# Editing a minibinder against a Neptuniibacter STAS domain

The target, a STAS domain-containing protein from an unclassified Neptuniibacter: MMDANSVLAMPEELSIANVTEWQQKLGNYLNSVDSVVLDGAQLSRVDTAALQLLTAFCLKAQNLQKSVEWKNPSDSLVKTACQLGLEKTLSLKND

The starting 86-residue binder: DPEEFSRGDWLKEVVEVIIEEYEKRKGKRITNEEEAVEFLRFLRKVMEESFKEQGSDSPEDIEKQEKLFESEVRFAELLLKERQNQ

In silico complex, binder last:
């Protein structure tokens, strides 16, 4: 899981209830890979706290010049991202 | 660096992006207090709707969400005042 090209499987819920835990997991993952691949296949419940955490993560990845890609972005993730206009920043919508 | 995620500094960057994307969708910059209040109402509405969709009634989670929103309001106010002085 935590090799240079590993995919990080996102949980079923990412929200205010667990953002502190996932802040650590995302930080550790970012430091362990050359490029970021997030798998959203299980991710069905997200809120704005989760999107804010993911946005901060993607901005950090950009500053480290590490690309961000999603596998299986969920409808819930995309919906919440679009409500705040964060879909491009999160690499969920590329022109 | 995990410590960057525990500080409020990253939240300011996130709020800045949210403001910029809101302005793009409105087709104008936020330049006065009435427009700033409208933005903050928009942000609170989105946060409340996403929180309700999860169905959490935990007092602890409600308090965390309110603290997060208070922090977002603080950073949004500072950023918008900087724009008025520019």
């Amino acid at each position: 899981m935590m090799d240079a090209n590993s995919v990080l499987a996102m949980p079923e819920e990412l929200s205010i209830a667990n953002v502190t835990e996932w802040q650590q997991k995302l930080g550790n993952y970012l430091n362990s890979v050359d490029s970021v691949v997030l798998d959203g296949a299980q991710l069905s419940r997200v809120d704005t706290a989760a999107l804010q955490l993911l946005t901060a993560f993607c901005l950090k990845a950009q500053n480290l010049q590490k690309s961000v890609e999603w596998k299986n972005p969920s409808d819930s993730l995309v919906k919440t991202a679009c409500q705040l206009g964060l879909e491009k920043t999160l690499s969920l919508k590329n022109d | 660096d995990p410590e960057e995620f525990s500080r409020g500094d990253w939240l300011k960057e996130v709020v800045e992006v949210i403001i910029e994307e809101y302005e793009k969708r409105k087709g104008k910059r936020i330049t006065n207090e009435e427009e700033a209040v409208e933005f903050l109402r928009f942000l609170r509405k989105v946060m409340e709707e996403s929180f309700k969709e999860q169905g959490s009634d935990s007092p602890e989670d409600i308090e965390k969400q309110e603290k997060l929103f208070e922090s977002e309001v603080r950073f949004a106010e500072l950023l918008l005042k900087e724009r008025q002085n520019q």

The site was largely helical. The binder's second helix laid Trp10 and Val14 against the target's Gln52–Ala56 stretch, its third covered target Thr48 and Leu84, and its fourth reached target Ile16. All structures and binding outcomes here were predicted by computation, and none came from an assay.

## Candidate 1

Changing aspartate 61 to glutamate reduced predicted binding. Asp61 had packed against target Ile16 and Ala17 from the fourth helix. The longer side chain gave up that fit and brought its negative charge near target Glu13, a likely source of repulsion.

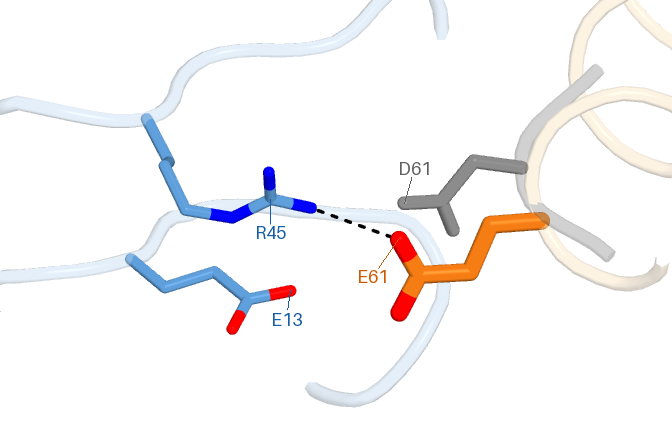
Aspartate 61 to glutamate, superposed near target Glu13 and Arg45, with the old side chain gray, the new one orange and target residues blue. Each close-up shows one of several predicted models, with close polar atoms joined by dashes; some don't hold up in repeat predictions, and the text doesn't count them.

## Candidate 2

This candidate combined glutamate 21 to isoleucine, leucine 68 to isoleucine and glutamate 72 to glutamine, and ranked lower. Ile21 still touched target Gly85, Ile68 added target Thr48 to its neighbours, and Gln72 kept the hydrogen bond to target Gln52. These contacts offered no clear explanation.

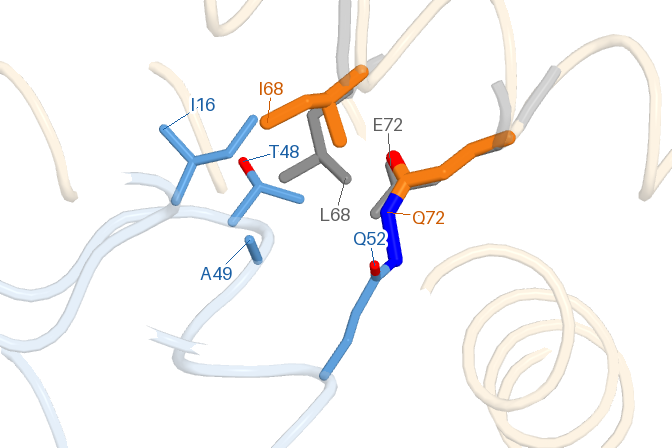
Leucine 68 to isoleucine and glutamate 72 to glutamine, superposed beside target Ile16, Thr48, Ala49 and Gln52.

## Candidate 3

With valine 46 to isoleucine, predicted binding was essentially unchanged. Both side chains rested on target Gln83 and Leu84, so this third-helix position apparently tolerated an extra carbon without profiting from it. The starting design remained the current lead.

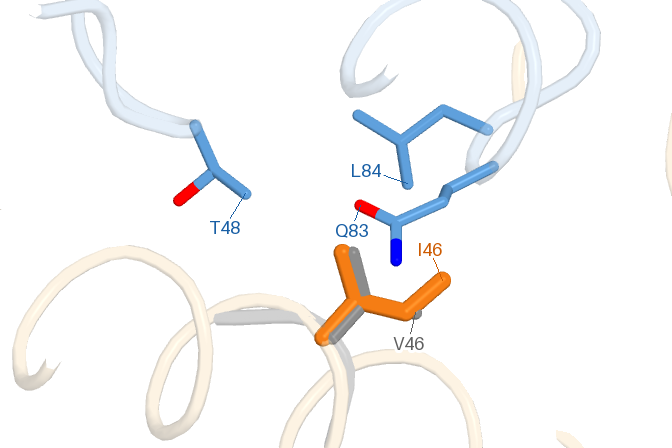
Valine 46 to isoleucine beside target Thr48, Gln83 and Leu84.

## Candidate 4

Serine 50 to glycine improved predicted binding and became the current lead. Ser50 had touched target Asp47 and hydrogen-bonded to the backbone of target Thr48, whereas glycine made no lasting contact. The gains were distant: binder Phe5 reached target Leu26, while binder Trp10 and the Ser6 backbone formed hydrogen bonds to target Gln23. Removing the side chain may have let the whole binder settle better.

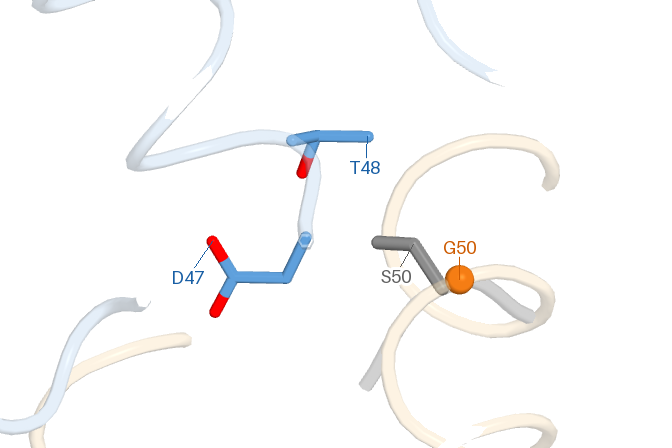
Serine 50 to glycine beside target Asp47 and Thr48.

## Candidate 5

The predicted effect of glutamine 65 to isoleucine was negative. Gln65 had only grazed target Ile16 and Thr48, and isoleucine made a proper hydrophobic contact with Ile16. However, binder Phe5 left target Leu26 and Lys60, and binder Ser6 lost its hydrogen bond, perhaps outweighing the local gain.

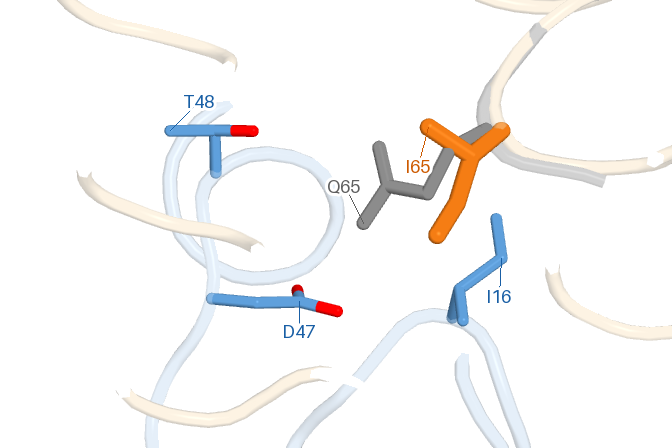
Glutamine 65 to isoleucine among target Ile16, Asp47 and Thr48.

## Candidate 6

Valine 14 to threonine ranked lower. Valine had sat against target Gln52, Thr55 and Ala56; threonine lost Ala56, and the binder shifted. The two side chains have similar shapes, so the likely difficulty was a hydroxyl where the interface favored a methyl.

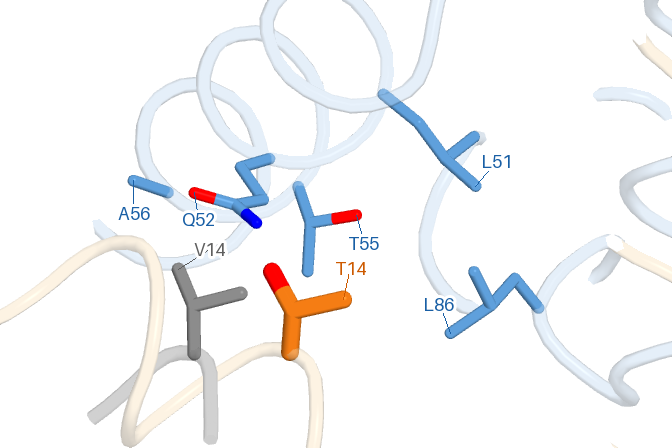
Valine 14 to threonine among target Leu51, Gln52, Thr55, Ala56 and Leu86.

## Candidate 7

Predicted binding fell with lysine 52 to glycine. Neither residue kept in touch with the target from this binder loop, and contacts elsewhere increased, leaving the result unexplained. Added loop flexibility was one possibility.

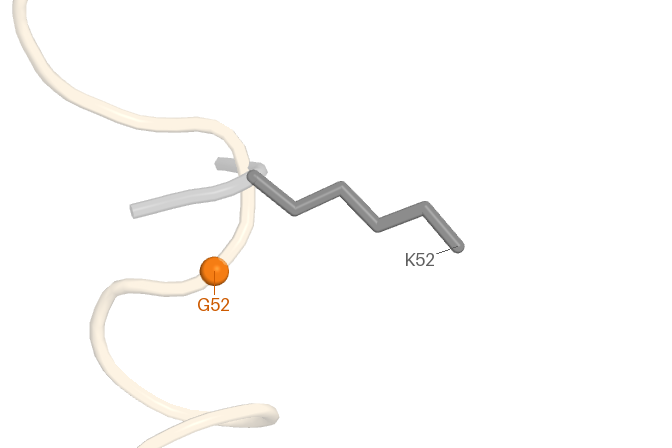
Lysine 52 to glycine, with no target residue close enough to draw.

## Candidate 8

Together, glutamate 3 to asparagine, glycine 55 to lysine and aspartate 61 to glutamate sharply reduced predicted binding. Position 3 lost its faint contact with target Asn31, position 55 stayed clear of the target, and Glu61 only brushed target Ile16 and Ala17. Binder Ser6 and Trp10 also lost their bonds to target Gln23. Glu61 had been unfavorable alone, but its share here was uncertain.

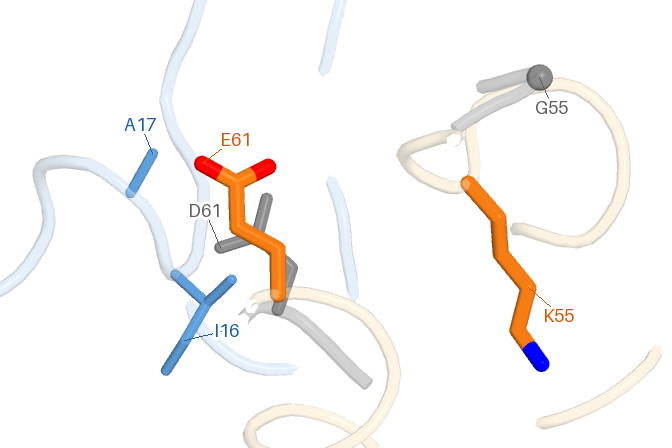
Aspartate 61 to glutamate and glycine 55 to lysine, with target Ile16 and Ala17.

## Candidate 9

Three fourth-helix edits, lysine 64 to asparagine, leucine 68 to phenylalanine and glutamate 72 to threonine, had a negative predicted effect. Asn64 stayed on target Ile16, and Phe68 spread from target Ala49 onto Ile16 and Gln52. Thr72 touched target Gln52 but no longer hydrogen-bonded to it, a possible cost that could not be separated from the other edits.

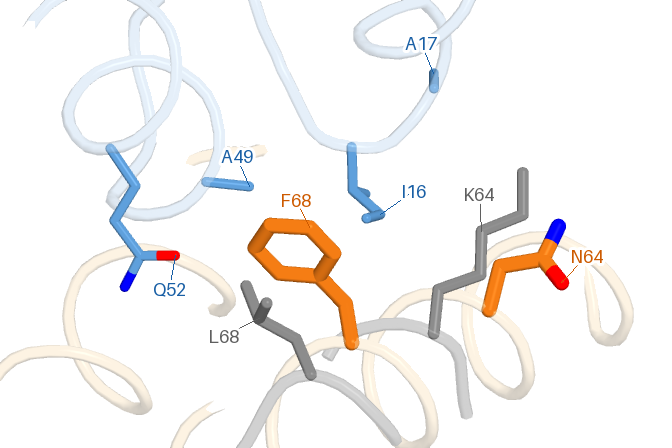
Leucine 68 to phenylalanine and lysine 64 to asparagine beside target Ile16, Ala17, Ala49 and Gln52.

## Candidate 10

Proline 2 to asparagine, methionine 47 to glycine and glutamate 48 to histidine ranked about level with the current lead, which was kept. Position 2 left target Asn31, and position 48 remained uninvolved. Gly47 gave up methionine's contact with target Thr48, but binder Leu43 now packed on target Thr48 and Leu84, perhaps compensating.

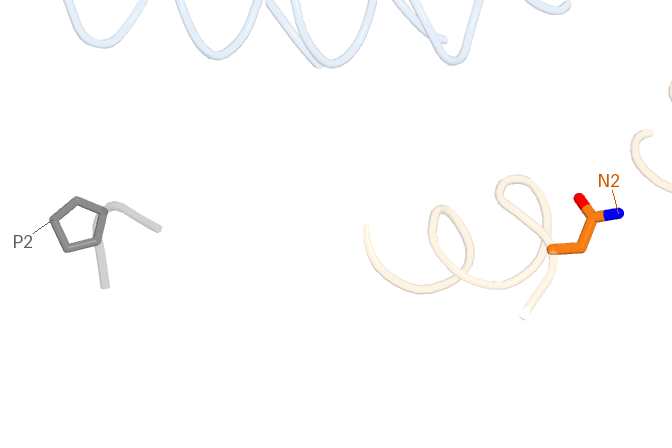
Proline 2 to asparagine, superposed, with no target residue close enough to draw.

## Candidate 11

Glutamate 3 to tyrosine lowered predicted binding. The ring packed against target Asn31, which glutamate had scarcely reached, but binder Ser6 and Trp10 lost their hydrogen bonds to target Gln23. The bulkier residue may have unsettled the first helix.

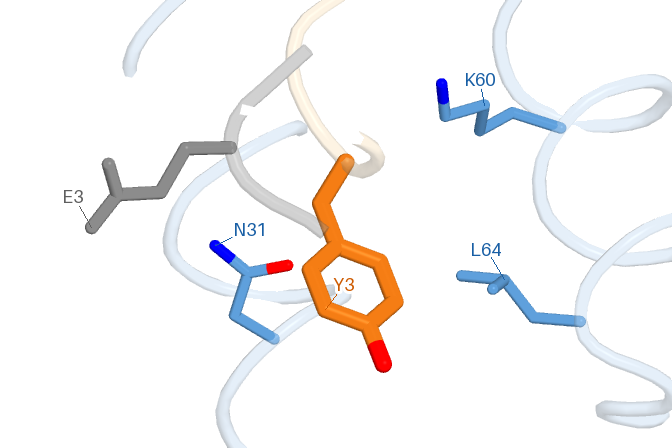
Glutamate 3 to tyrosine near target Asn31, Lys60 and Leu64.

## Candidate 12

The combination of serine 6 to aspartate, methionine 47 to glycine and glutamate 72 to leucine ranked far lower. Asp6 lost the backbone hydrogen bond to target Gln23, Gly47 left target Thr48, and Leu72 could pack on target Gln52 but not hydrogen-bond to it. The binder also shifted. Losing polar anchors in separate places plausibly mattered, though no edit was isolated.

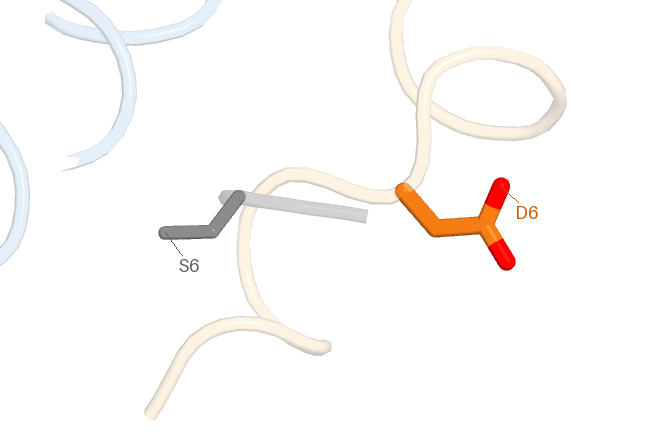
Serine 6 to aspartate, superposed, with no target residue close enough to draw.

## Candidate 13

Predicted binding was reduced by phenylalanine 42 to histidine, methionine 47 to glycine and glutamine 54 to aspartate. His42 lost the hydrophobic contact with target Leu84, Gly47 only skimmed target Thr48, and Asp54 left target Asp47. Binder Leu43 again picked up target Thr48 and Leu84, apparently not enough to offset these losses.

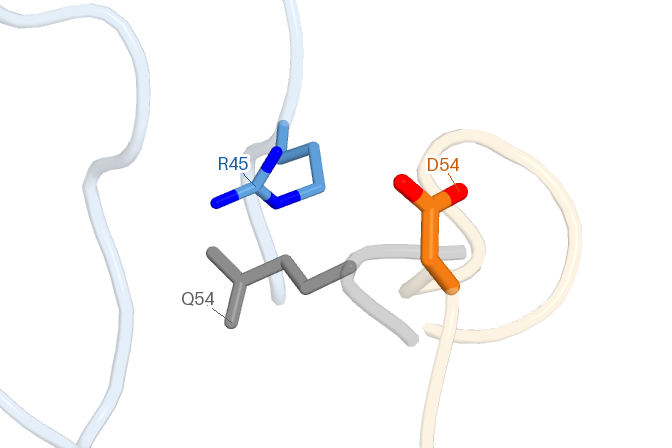
Glutamine 54 to aspartate, superposed near target Arg45.

## Candidate 14

Glutamate 13 to alanine had a strongly negative predicted effect. Glu13, in the second helix, had lain against target Leu59, which alanine hardly reached, and binder Phe5 left target Leu26 and Lys60. A charged residue can pack through its carbon stem, and this one may have braced the interface.

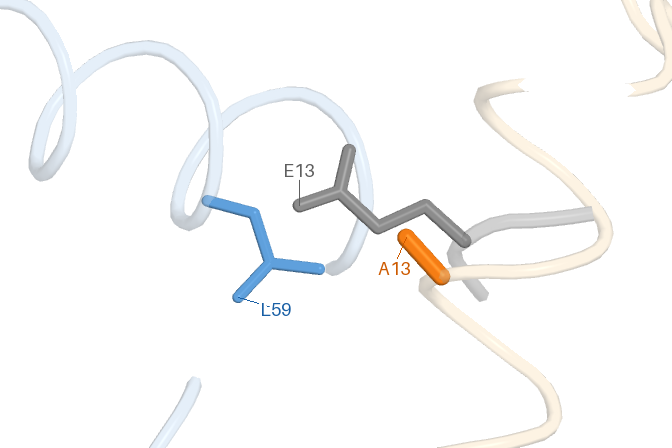
Glutamate 13 to alanine beside target Leu59.

## Candidate 15

Glutamate 13 to lysine ranked lower. Despite its length, lysine also made little contact with target Leu59, and binder Phe5, Ser6 and Trp10 lost their hydrogen bonds to target Gln23. Length alone therefore seemed insufficient; glutamate's shape or charge probably mattered too.

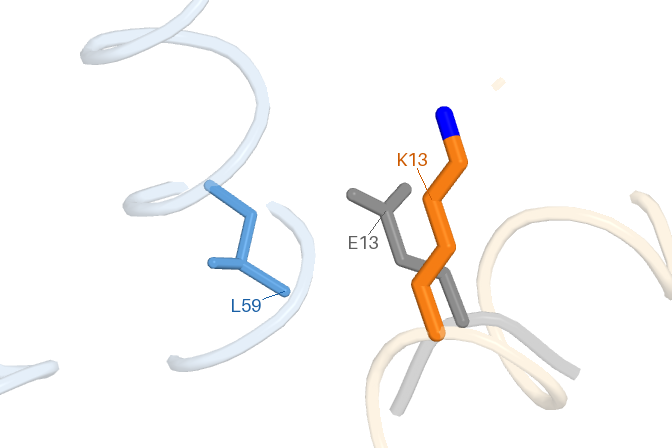
Glutamate 13 to lysine beside target Leu59.

## Candidate 16

With glutamate 21 to alanine, leucine 43 to phenylalanine and methionine 47 to glycine, predicted binding was improved, and all three edits were carried forward. Ala21 retained only a light touch on target Gly85. Leu43 had merely grazed target Leu84, whereas Phe43 packed against target Thr48, Leu51, Leu84 and Leu86, and the binder's Gly50 backbone now hydrogen-bonded to target Ser76. Gly47, no longer on target Thr48, may have made room for the ring in this largely hydrophobic patch, although the credit belonged to the combination.

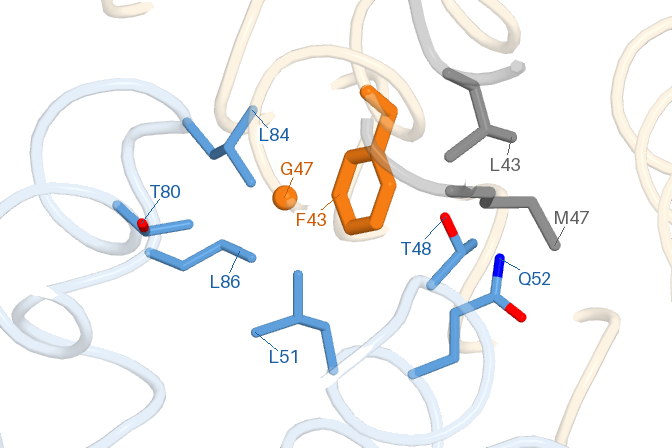
Leucine 43 to phenylalanine and methionine 47 to glycine, superposed among target Thr48, Leu51, Gln52, Thr80, Leu84 and Leu86.

## What the target wants from a binder

Candidate 16 was the best overall, carrying Ala21, Phe43, Gly47 and Gly50. It ranked far higher than the start, with a confidently predicted interface.

Its sequence: DPEEFSRGDWLKEVVEVIIEAYEKRKGKRITNEEEAVEFLRFFRKVGEEGFKEQGSDSPEDIEKQEKLFESEVRFAELLLKERQNQ

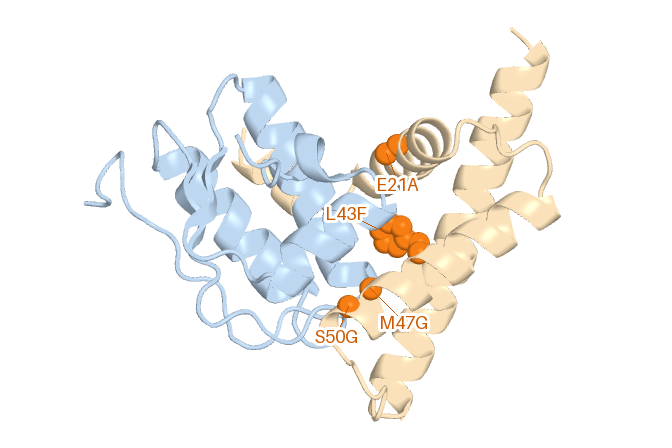
The final complex, with the target pale blue, the binder pale orange and side chains that differ from the start as orange spheres.

The predictions favored two packing regions. In one, the binder's aromatic Phe5 and Trp10 and small, nonpolar Val14 covered the target surface around Gln23 and Ala56, with binder Glu13 against target Leu59. In the other, binder Phe43 lay on target Leu51, Leu84 and Leu86, accompanied by glycines at binder positions 47 and 50, while position 46 accepted valine or isoleucine.

Around these regions, the predictions favored keeping the hydrogen bonds from binder Ser6 and Trp10 to target Gln23, the short Asp61 beside target Ile16, and possibly the bond from binder Glu72 to target Gln52. They disfavored threonine at binder position 14, alanine or lysine at 13, glutamate at 61 and glycine at 52. Extra hydrophobic contact at binder positions 3 or 65 was also unfavorable, and in both cases came with a looser hold on target Gln23.